The target is a tetratricopeptide repeat protein from Actinomycetes: MGRFDDAITALQDASHIYQETGDQHSEGTALTNLGSALQQIERFDDAITAHYNAARIFQETGDQHGEAMTLTNLGGALQQIERFDDAITALQDATRIFQEAGDQHGEGTALTNLGSALQQIERFDDAITALQDATRIFQETGDQHSKAIAMGRLKAAQDVQRSTVQP

The starting design is a 70-residue minibinder: RERERDEKKKKKKKKLREYRKGMLEALLLIRRFRNKNADDDDDAFGDFNNAFLERSIRELAEQIEKSAKQ

Structure prediction before any mutation:
Amino acid sequence: MGRFDDAITALQDASHIYQETGDQHSEGTALTNLGSALQQIERFDDAITAHYNAARIFQETGDQHGEAMTLTNLGGALQQIERFDDAITALQDATRIFQEAGDQHGEGTALTNLGSALQQIERFDDAITALQDATRIFQETGDQHSKAIAMGRLKAAQDVQRSTVQP
Amino acid sequence: RERERDEKKKKKKKKLREYRKGMLEALLLIRRFRNKNADDDDDAFGDFNNAFLERSIRELAEQIEKSAKQ
Repeated sequence: MGRFDDAITALQDASHIYQETGDQHSEGTALTNLGSALQQIERFDDAITAHYNAARIFQETGDQHGEAMTLTNLGGALQQIERFDDAITALQDATRIFQEAGDQHGEGTALTNLGSALQQIERFDDAITALQDATRIFQETGDQHSKAIAMGRLKAAQDVQRSTVQP
Repeated sequence: RERERDEKKKKKKKKLREYRKGMLEALLLIRRFRNKNADDDDDAFGDFNNAFLERSIRELAEQIEKSAKQ
């Protein structure tokens, strides 16, 4: 953990230098990885700040792929602190951008995570739709691991829906 | 003047190269930390975060390699 904190400090330092040099792509990349590292040690509020800044940079530079990947990570961090509506917004935006870019793996991943967030606020029909779409995408791409995750979450959402709505 | 501007440019380039290498070392350390926990990972977010990390490592290594050939 001490050396992991050193890695976080190095990412912070790198992001500052990239800002000073005007290297916006590298700045956004450093901030996204910083946010993910902070998320891993459960510093979720700091992670959200880093991801939010990175997403803004990628949007400003027109880096759609970086923006969508960062928004997906932001959605994960928001979900961890139970800001589910904000997570859903970020994940819906990521899904749309991945669709526009033709990035099926990114789209499927964002939909899988969107389904989980929707289930948390008991929007079961929407969650099931998102997870069915993710499953279909991963079937089309041949990504059996991601498909298994999406299918497992789909079955879980269907089971919870039956227990909550139908006694 | 012109000398000062050239000297600032060289110092900025050297500083950027050093921070790229430091960033790469940081990303590799984060990857090693995540790999220690891989056997218990059922989290779909973990898989996506790893993909972004691997892309970042690859891009940064390429930047360092290109810089070294100048």

The site is a largely helical surface, met by two binder helices. The first lays M23, A26, L27, I30 and F33 along a mostly nonpolar stretch that includes target F4, A7, L11, A14 and Y18. The second sets F45, F48 and F52 against a mixed surface around target T32, M69, T72 and G76, with hydrogen bonds alongside.

All structures and binding effects here are model predictions, so experiments might show something different. Each variant is built from, and compared with, the best design so far, called the parent sequence.

## Variant 1: positions 19 and 26

This variant changes Y to D at position 19 and A to L at position 26. Against the parent sequence, it loses heavily on predicted affinity.

In the parent, binder Y19 rests on target D13 and I17, and binder A26 sits against target A7. The variant cannot be placed reliably on the target. Aspartate may be repelled by D13, and leucine may be too big for its spot, but this pair cannot separate the two effects.

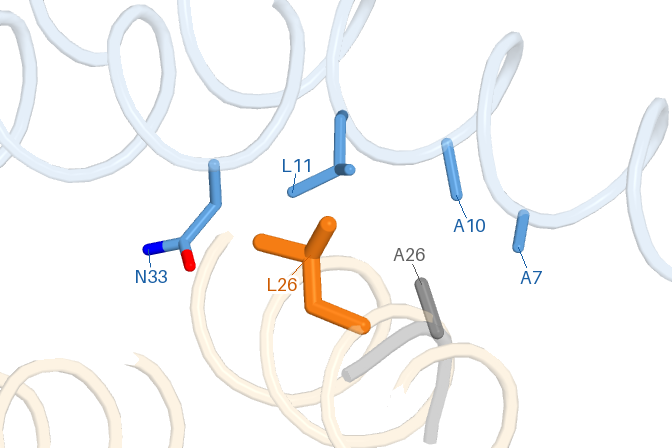
A to L at position 26, overlaid on the parent's pose, with the old side chain gray, the new one orange, and target A7, A10, L11 and N33 blue. The close-ups each come from a single predicted structure, whose polar contacts are dashed; some don't hold up in repeat predictions, and the text doesn't count them.

## Variant 2: position 55

After a change of R to K at position 55, the binder shows about the same predicted affinity as the parent sequence.

Binder R55 hydrogen-bonds to target H65. Lysine keeps the positive charge but finds no lasting partner, which suggests that this hydrogen bond adds little. The parent keeps its arginine.

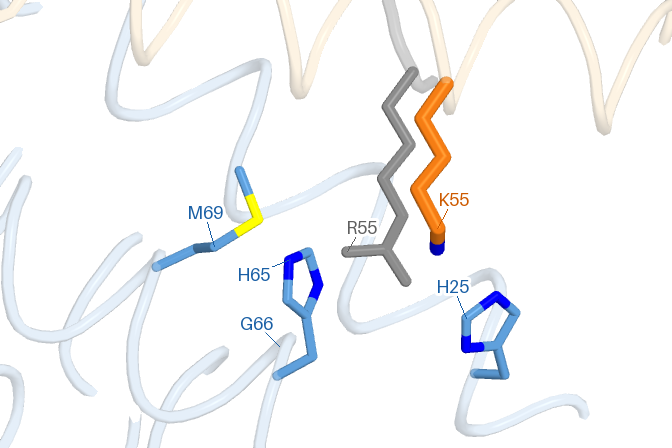
R to K at position 55, with target H25, H65, G66 and M69.

## Variant 3: position 26

Note that A to W at position 26 is expected to weaken the complex greatly.

Alanine's methyl group fits against target A7, whereas tryptophan leaves the binder without a convincing bound arrangement. The likely reason is space: where two helices meet through alanines, a large ring can hardly fit without pushing them apart. Binder A26 stays.

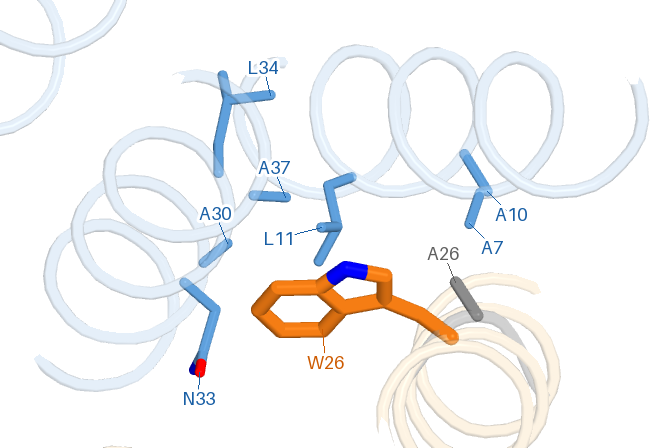
A to W at position 26, overlaid on the parent's pose, with target residues including A7, A10, L11 and N33.

## Variant 4: positions 15 and 60

The way I read the prediction, K to F at position 15 together with L to N at position 60 is a loss for binding.

In the parent, binder K15 lies against target I17, while L60, on the second helix, only grazes target Y18. The variant's placement is uncertain, so there are no new contacts to tell us which change is responsible. Neither is kept.

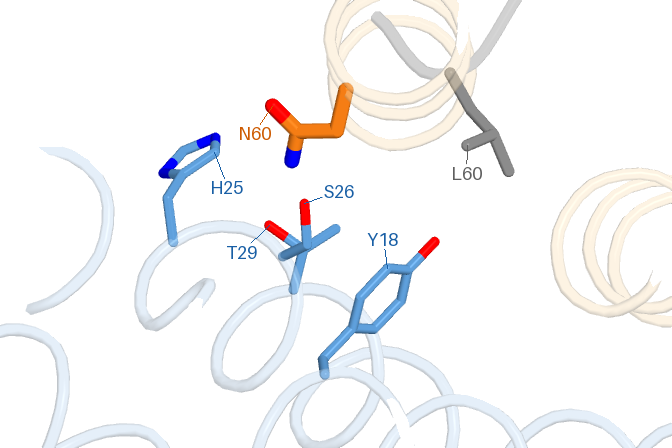
L to N at position 60, overlaid on the parent's pose, with target Y18, H25, S26 and T29.

## Variant 5: position 12

With K to R at position 12, the binder is predicted to grip the target about as well as before.

Neither side chain makes a consistent target contact from this spot on the first helix. Swapping one long, positive residue for another apparently matters little here, and the parent sequence stands.

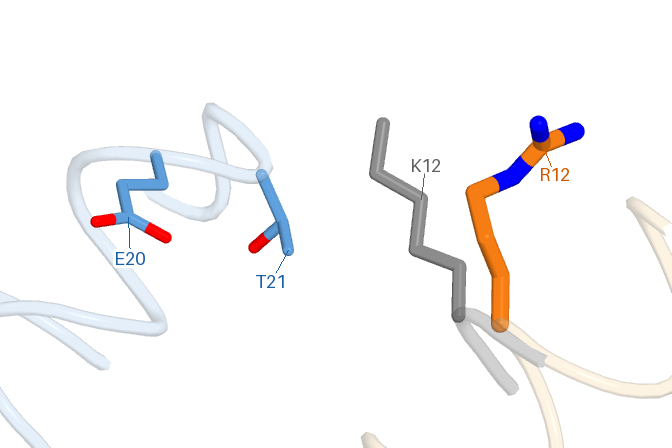
K to R at position 12, with target E20 and T21.

## Variant 6: positions 26 and 33

The variant with A to L at position 26 and F to I at position 33 is predicted to lose a great deal of affinity.

Binder F33 normally covers target M1, F4 and Q40, and binder A26 meets target A7. With both changed, no dependable complex emerges, and the pair is dropped. Losing the aromatic ring may contribute, but every variant so far that enlarges position 26 fares badly, making crowding a reasonable suspect.

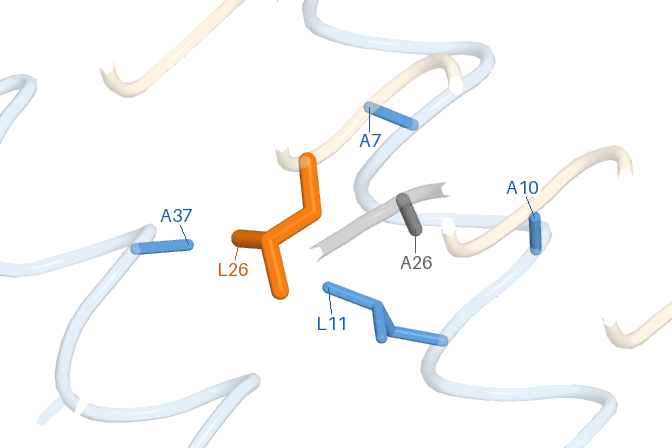
A to L at position 26, with target A7, A10, L11 and A37.

## Variant 7: position 15

Against the parent sequence, the variant with K to L at position 15 roughly ties on predicted affinity.

Leucine does not hold lysine's contact with target I17, while farther along the helix binder L27 picks up target L11. These shifts may offset each other, or both may be minor. The change is not carried forward.

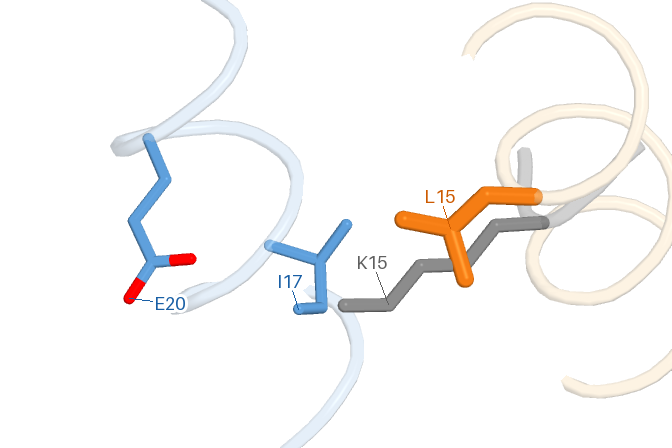
K to L at position 15, with target I17 and E20.

## Variant 8: position 15 again

After K to F at position 15 alone, the binder shows a loss in computed affinity relative to the parent sequence.

Lysine leans on target I17, but with phenylalanine the binding geometry is unresolved. This change could therefore account for the loss in variant 4. Since leucine is tolerated, the trouble is probably the ring's bulk or shape more than the missing charge. Binder K15 stays.

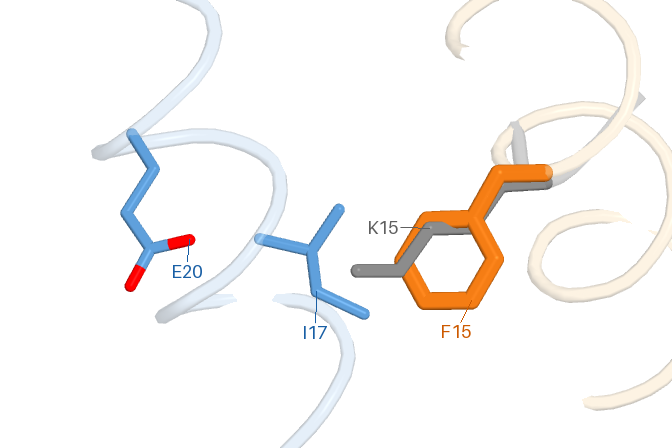
K to F at position 15, with target I17 and E20.

## Variant 9: position 55

Note that R to W at position 55 is expected to weaken the complex.

Tryptophan trades arginine's hydrogen bond to target H65 for packing against target H25 and H65, and binder E59 also settles against H25. These contacts do not explain the loss, especially as lysine gives up the same bond harmlessly. A bulky aromatic may simply suit this polar patch poorly, and it is set aside.

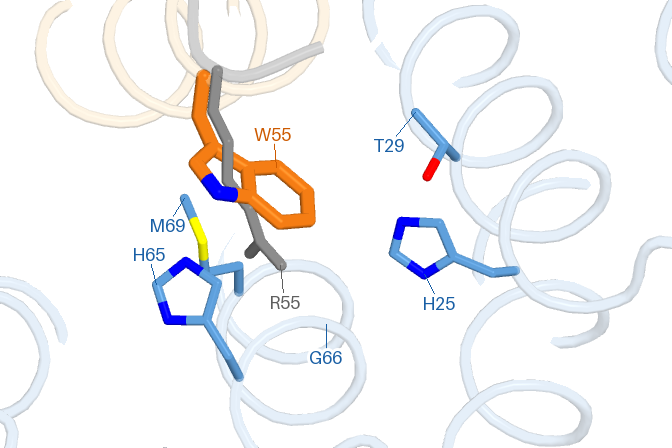
R to W at position 55, with target H25, T29, H65, G66 and M69.

## Variant 10: position 19

The way I see it, Y to A at position 19 is a large predicted gain for binding.

Tyrosine lies across target D13 and I17, whereas alanine nestles among target A14, I17 and Y18. One turn away, binder K15 gains a salt bridge to target E20. My inference is that the small, helix-friendly side chain lets the surfaces fit more closely. Aspartate in variant 1 is also smaller than tyrosine, but it is charged and comes with a second change. The A19 design becomes the parent sequence.

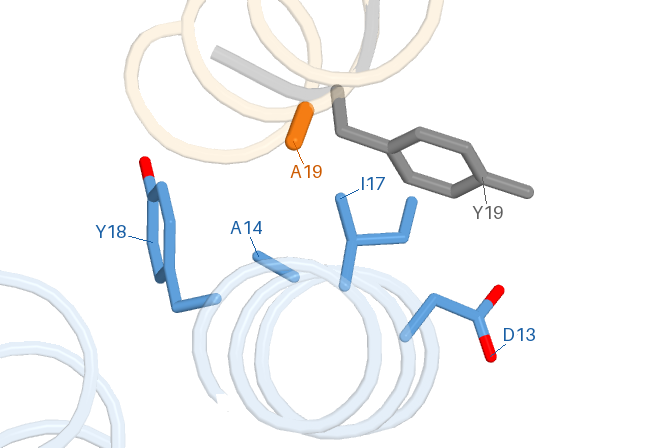
Y to A at position 19, with target D13, A14, I17 and Y18.

## Variant 11: positions 20 and 22

With R to F at position 20 and G to Y at position 22, the binder is predicted to grip the target less well.

Binder R20 only skims target Y18 and D23, and phenylalanine makes fuller contact with Y18. Tyrosine merely brushes target A10, as glycine does, along with I17. Elsewhere, binder A26 gains target L11, binder L29 gains target A7, and binder N49 hydrogen-bonds to target S36. However, binder M23 loses target L11 and binder F33 loses target M1. The added bulk may disturb how the helix sits, though neither change can be singled out. Both are dropped.

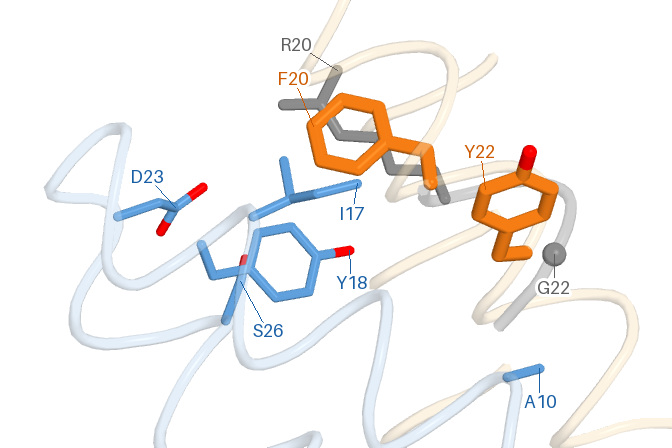
R to F at position 20 and G to Y at position 22, with target A10, I17, Y18, D23 and S26.

## Variant 12: positions 20 and 37

The variant with R to Y at position 20 and N to R at position 37 is expected to roughly keep the parent's affinity.

Tyrosine turns arginine's light contacts into packing against target Y18 and a hydrogen bond to target D23. Binder R37 just reaches target Q40, where asparagine has no stable partner. Meanwhile, binder A19 gains a backbone hydrogen bond to target Y18 but loses target A14. The gains and losses may cancel, and the parent sequence is unchanged.

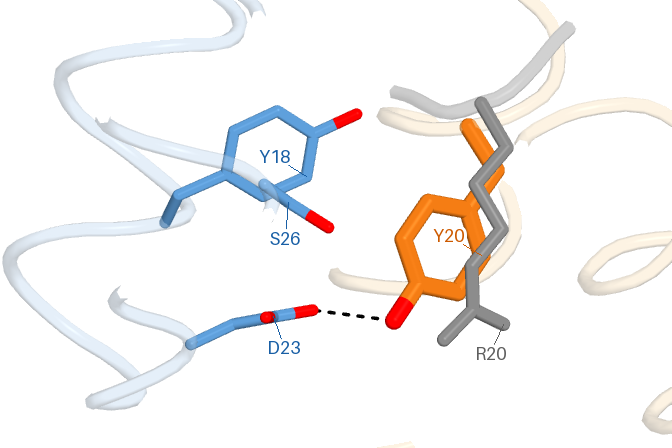
R to Y at position 20, with target Y18, D23 and S26.

## Variant 13: position 48

Against the parent sequence, F to E at position 48 comes out about level on modelled affinity.

Binder F48 touches target M69, T72, F98 and T109. Glutamate retains M69 and T72, plausibly through the nonpolar stem of its side chain, and binder F45 gains target L91. The ring at 48 thus looks dispensable, although the tie leaves the parent in place.

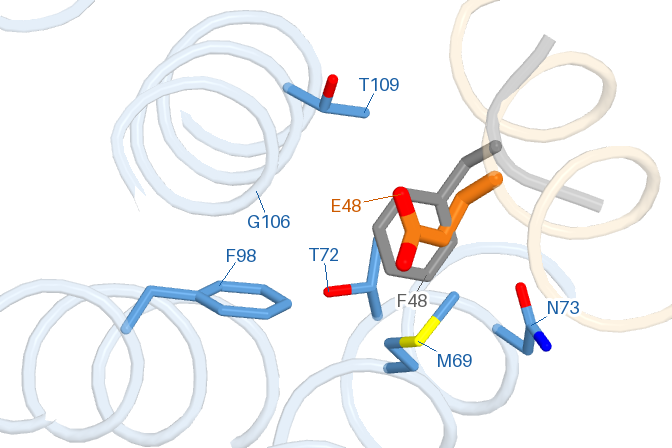
F to E at position 48, with target residues including M69, T72, F98 and T109.

## Variant 14: position 33

After F to E at position 33, the binder's predicted affinity is on a par with the parent's.

Glutamate gives up phenylalanine's packing with target M1 and Q40, keeps F4, and lies against R3, forming a salt bridge. Binder R34 loses its hydrogen bond to target Q40. The new charge pair seems to repay only what is lost, and binder F33 stays.

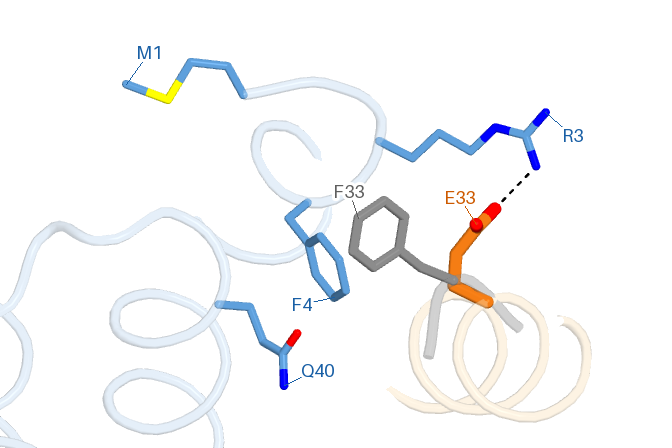
F to E at position 33, with target M1, R3, F4 and Q40.

## Variant 15: positions 20 and 27

Note that R to V at position 20 with L to D at position 27 is expected to weaken the complex severely.

In the parent, binder R20 is at the fringe near target Y18 and D23, while binder L27 presses on target N33. The variant has no trustworthy placement and is discarded. I suspect the cost of burying a charge at 27, amid the helix's nonpolar face, but valine is also a poor helix former, and neither change is tested alone.

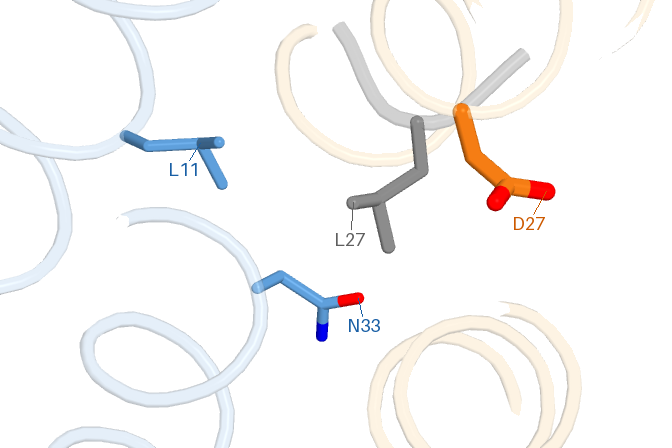
L to D at position 27, overlaid on the parent's pose, with target L11 and N33.

## Variant 16: positions 48 and 49

As I read it, F to E at position 48 with N to V at position 49 is a predicted gain for binding.

As in variant 13, binder E48 keeps target M69 and T72 while giving up F98 and T109, and binder F45 gains target L91. The difference is at 49: the parent's asparagine only lightly touches target S36 and N73, whereas valine sits snugly against S36. Because E48 alone ties, valine appears to supply the gain, at least alongside E48. Compact nonpolar packing may suit this spot better than an amide that must shed water, even one that hydrogen-bonds to S36 as in variant 13. Both changes are kept.

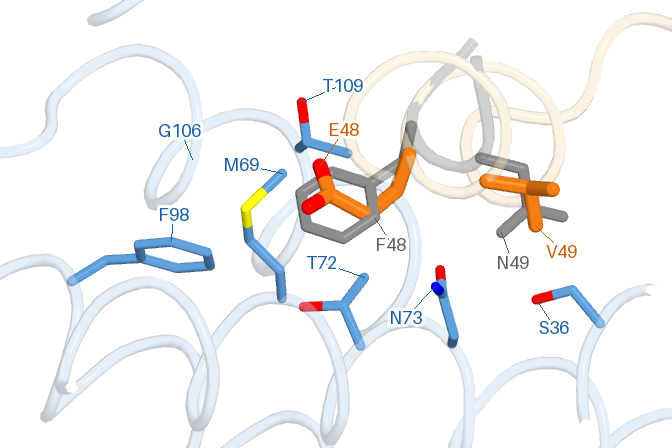
F to E at position 48 and N to V at position 49, with target residues including S36, M69, T72 and N73.

## What this target wants

The best design overall is variant 16, which carries Y to A at position 19, F to E at position 48 and N to V at position 49. It is predicted to bind far better than the starting design, with a confidently modelled interface.

Its sequence is: RERERDEKKKKKKKKLREARKGMLEALLLIRRFRNKNADDDDDAFGDEVNAFLERSIRELAEQIEKSAKQ

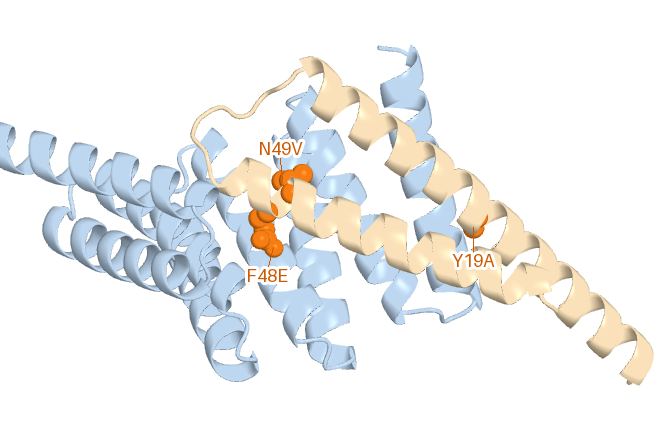
The whole final complex, with the target pale blue, the binder pale orange, and side chains that differ from the start as orange spheres.

On the binder's first helix, the predictions favor alanine at 19, facing target A14, I17 and Y18, and at 26, facing target A7. Larger nonpolar residues, binder M23, L27 and I30, fill out that face. Position 33 accepts either phenylalanine or a glutamate paired with target R3.

On the second helix, they favor a compact nonpolar residue at 49 against target S36, with glutamate acceptable at 48. Binder F45 lies against target G75, G76, Q79, L91 and N113, and binder F52 against target T29, T32, N33, F58 and M69. Binder D47, S56 and E59 hydrogen-bond to target H145, N33 and H25 respectively, and binder R55 now pairs with target D63. The roles of positions 23, 30, 45, 47, 52, 56 and 59 rest on modelled contacts alone, since none is varied.

The predictions argue against bulk at 26, phenylalanine at 15, tryptophan at 55 and, less certainly, a negative charge at 27. Overall, they favor a close fit made with small side chains over added aromatic rings.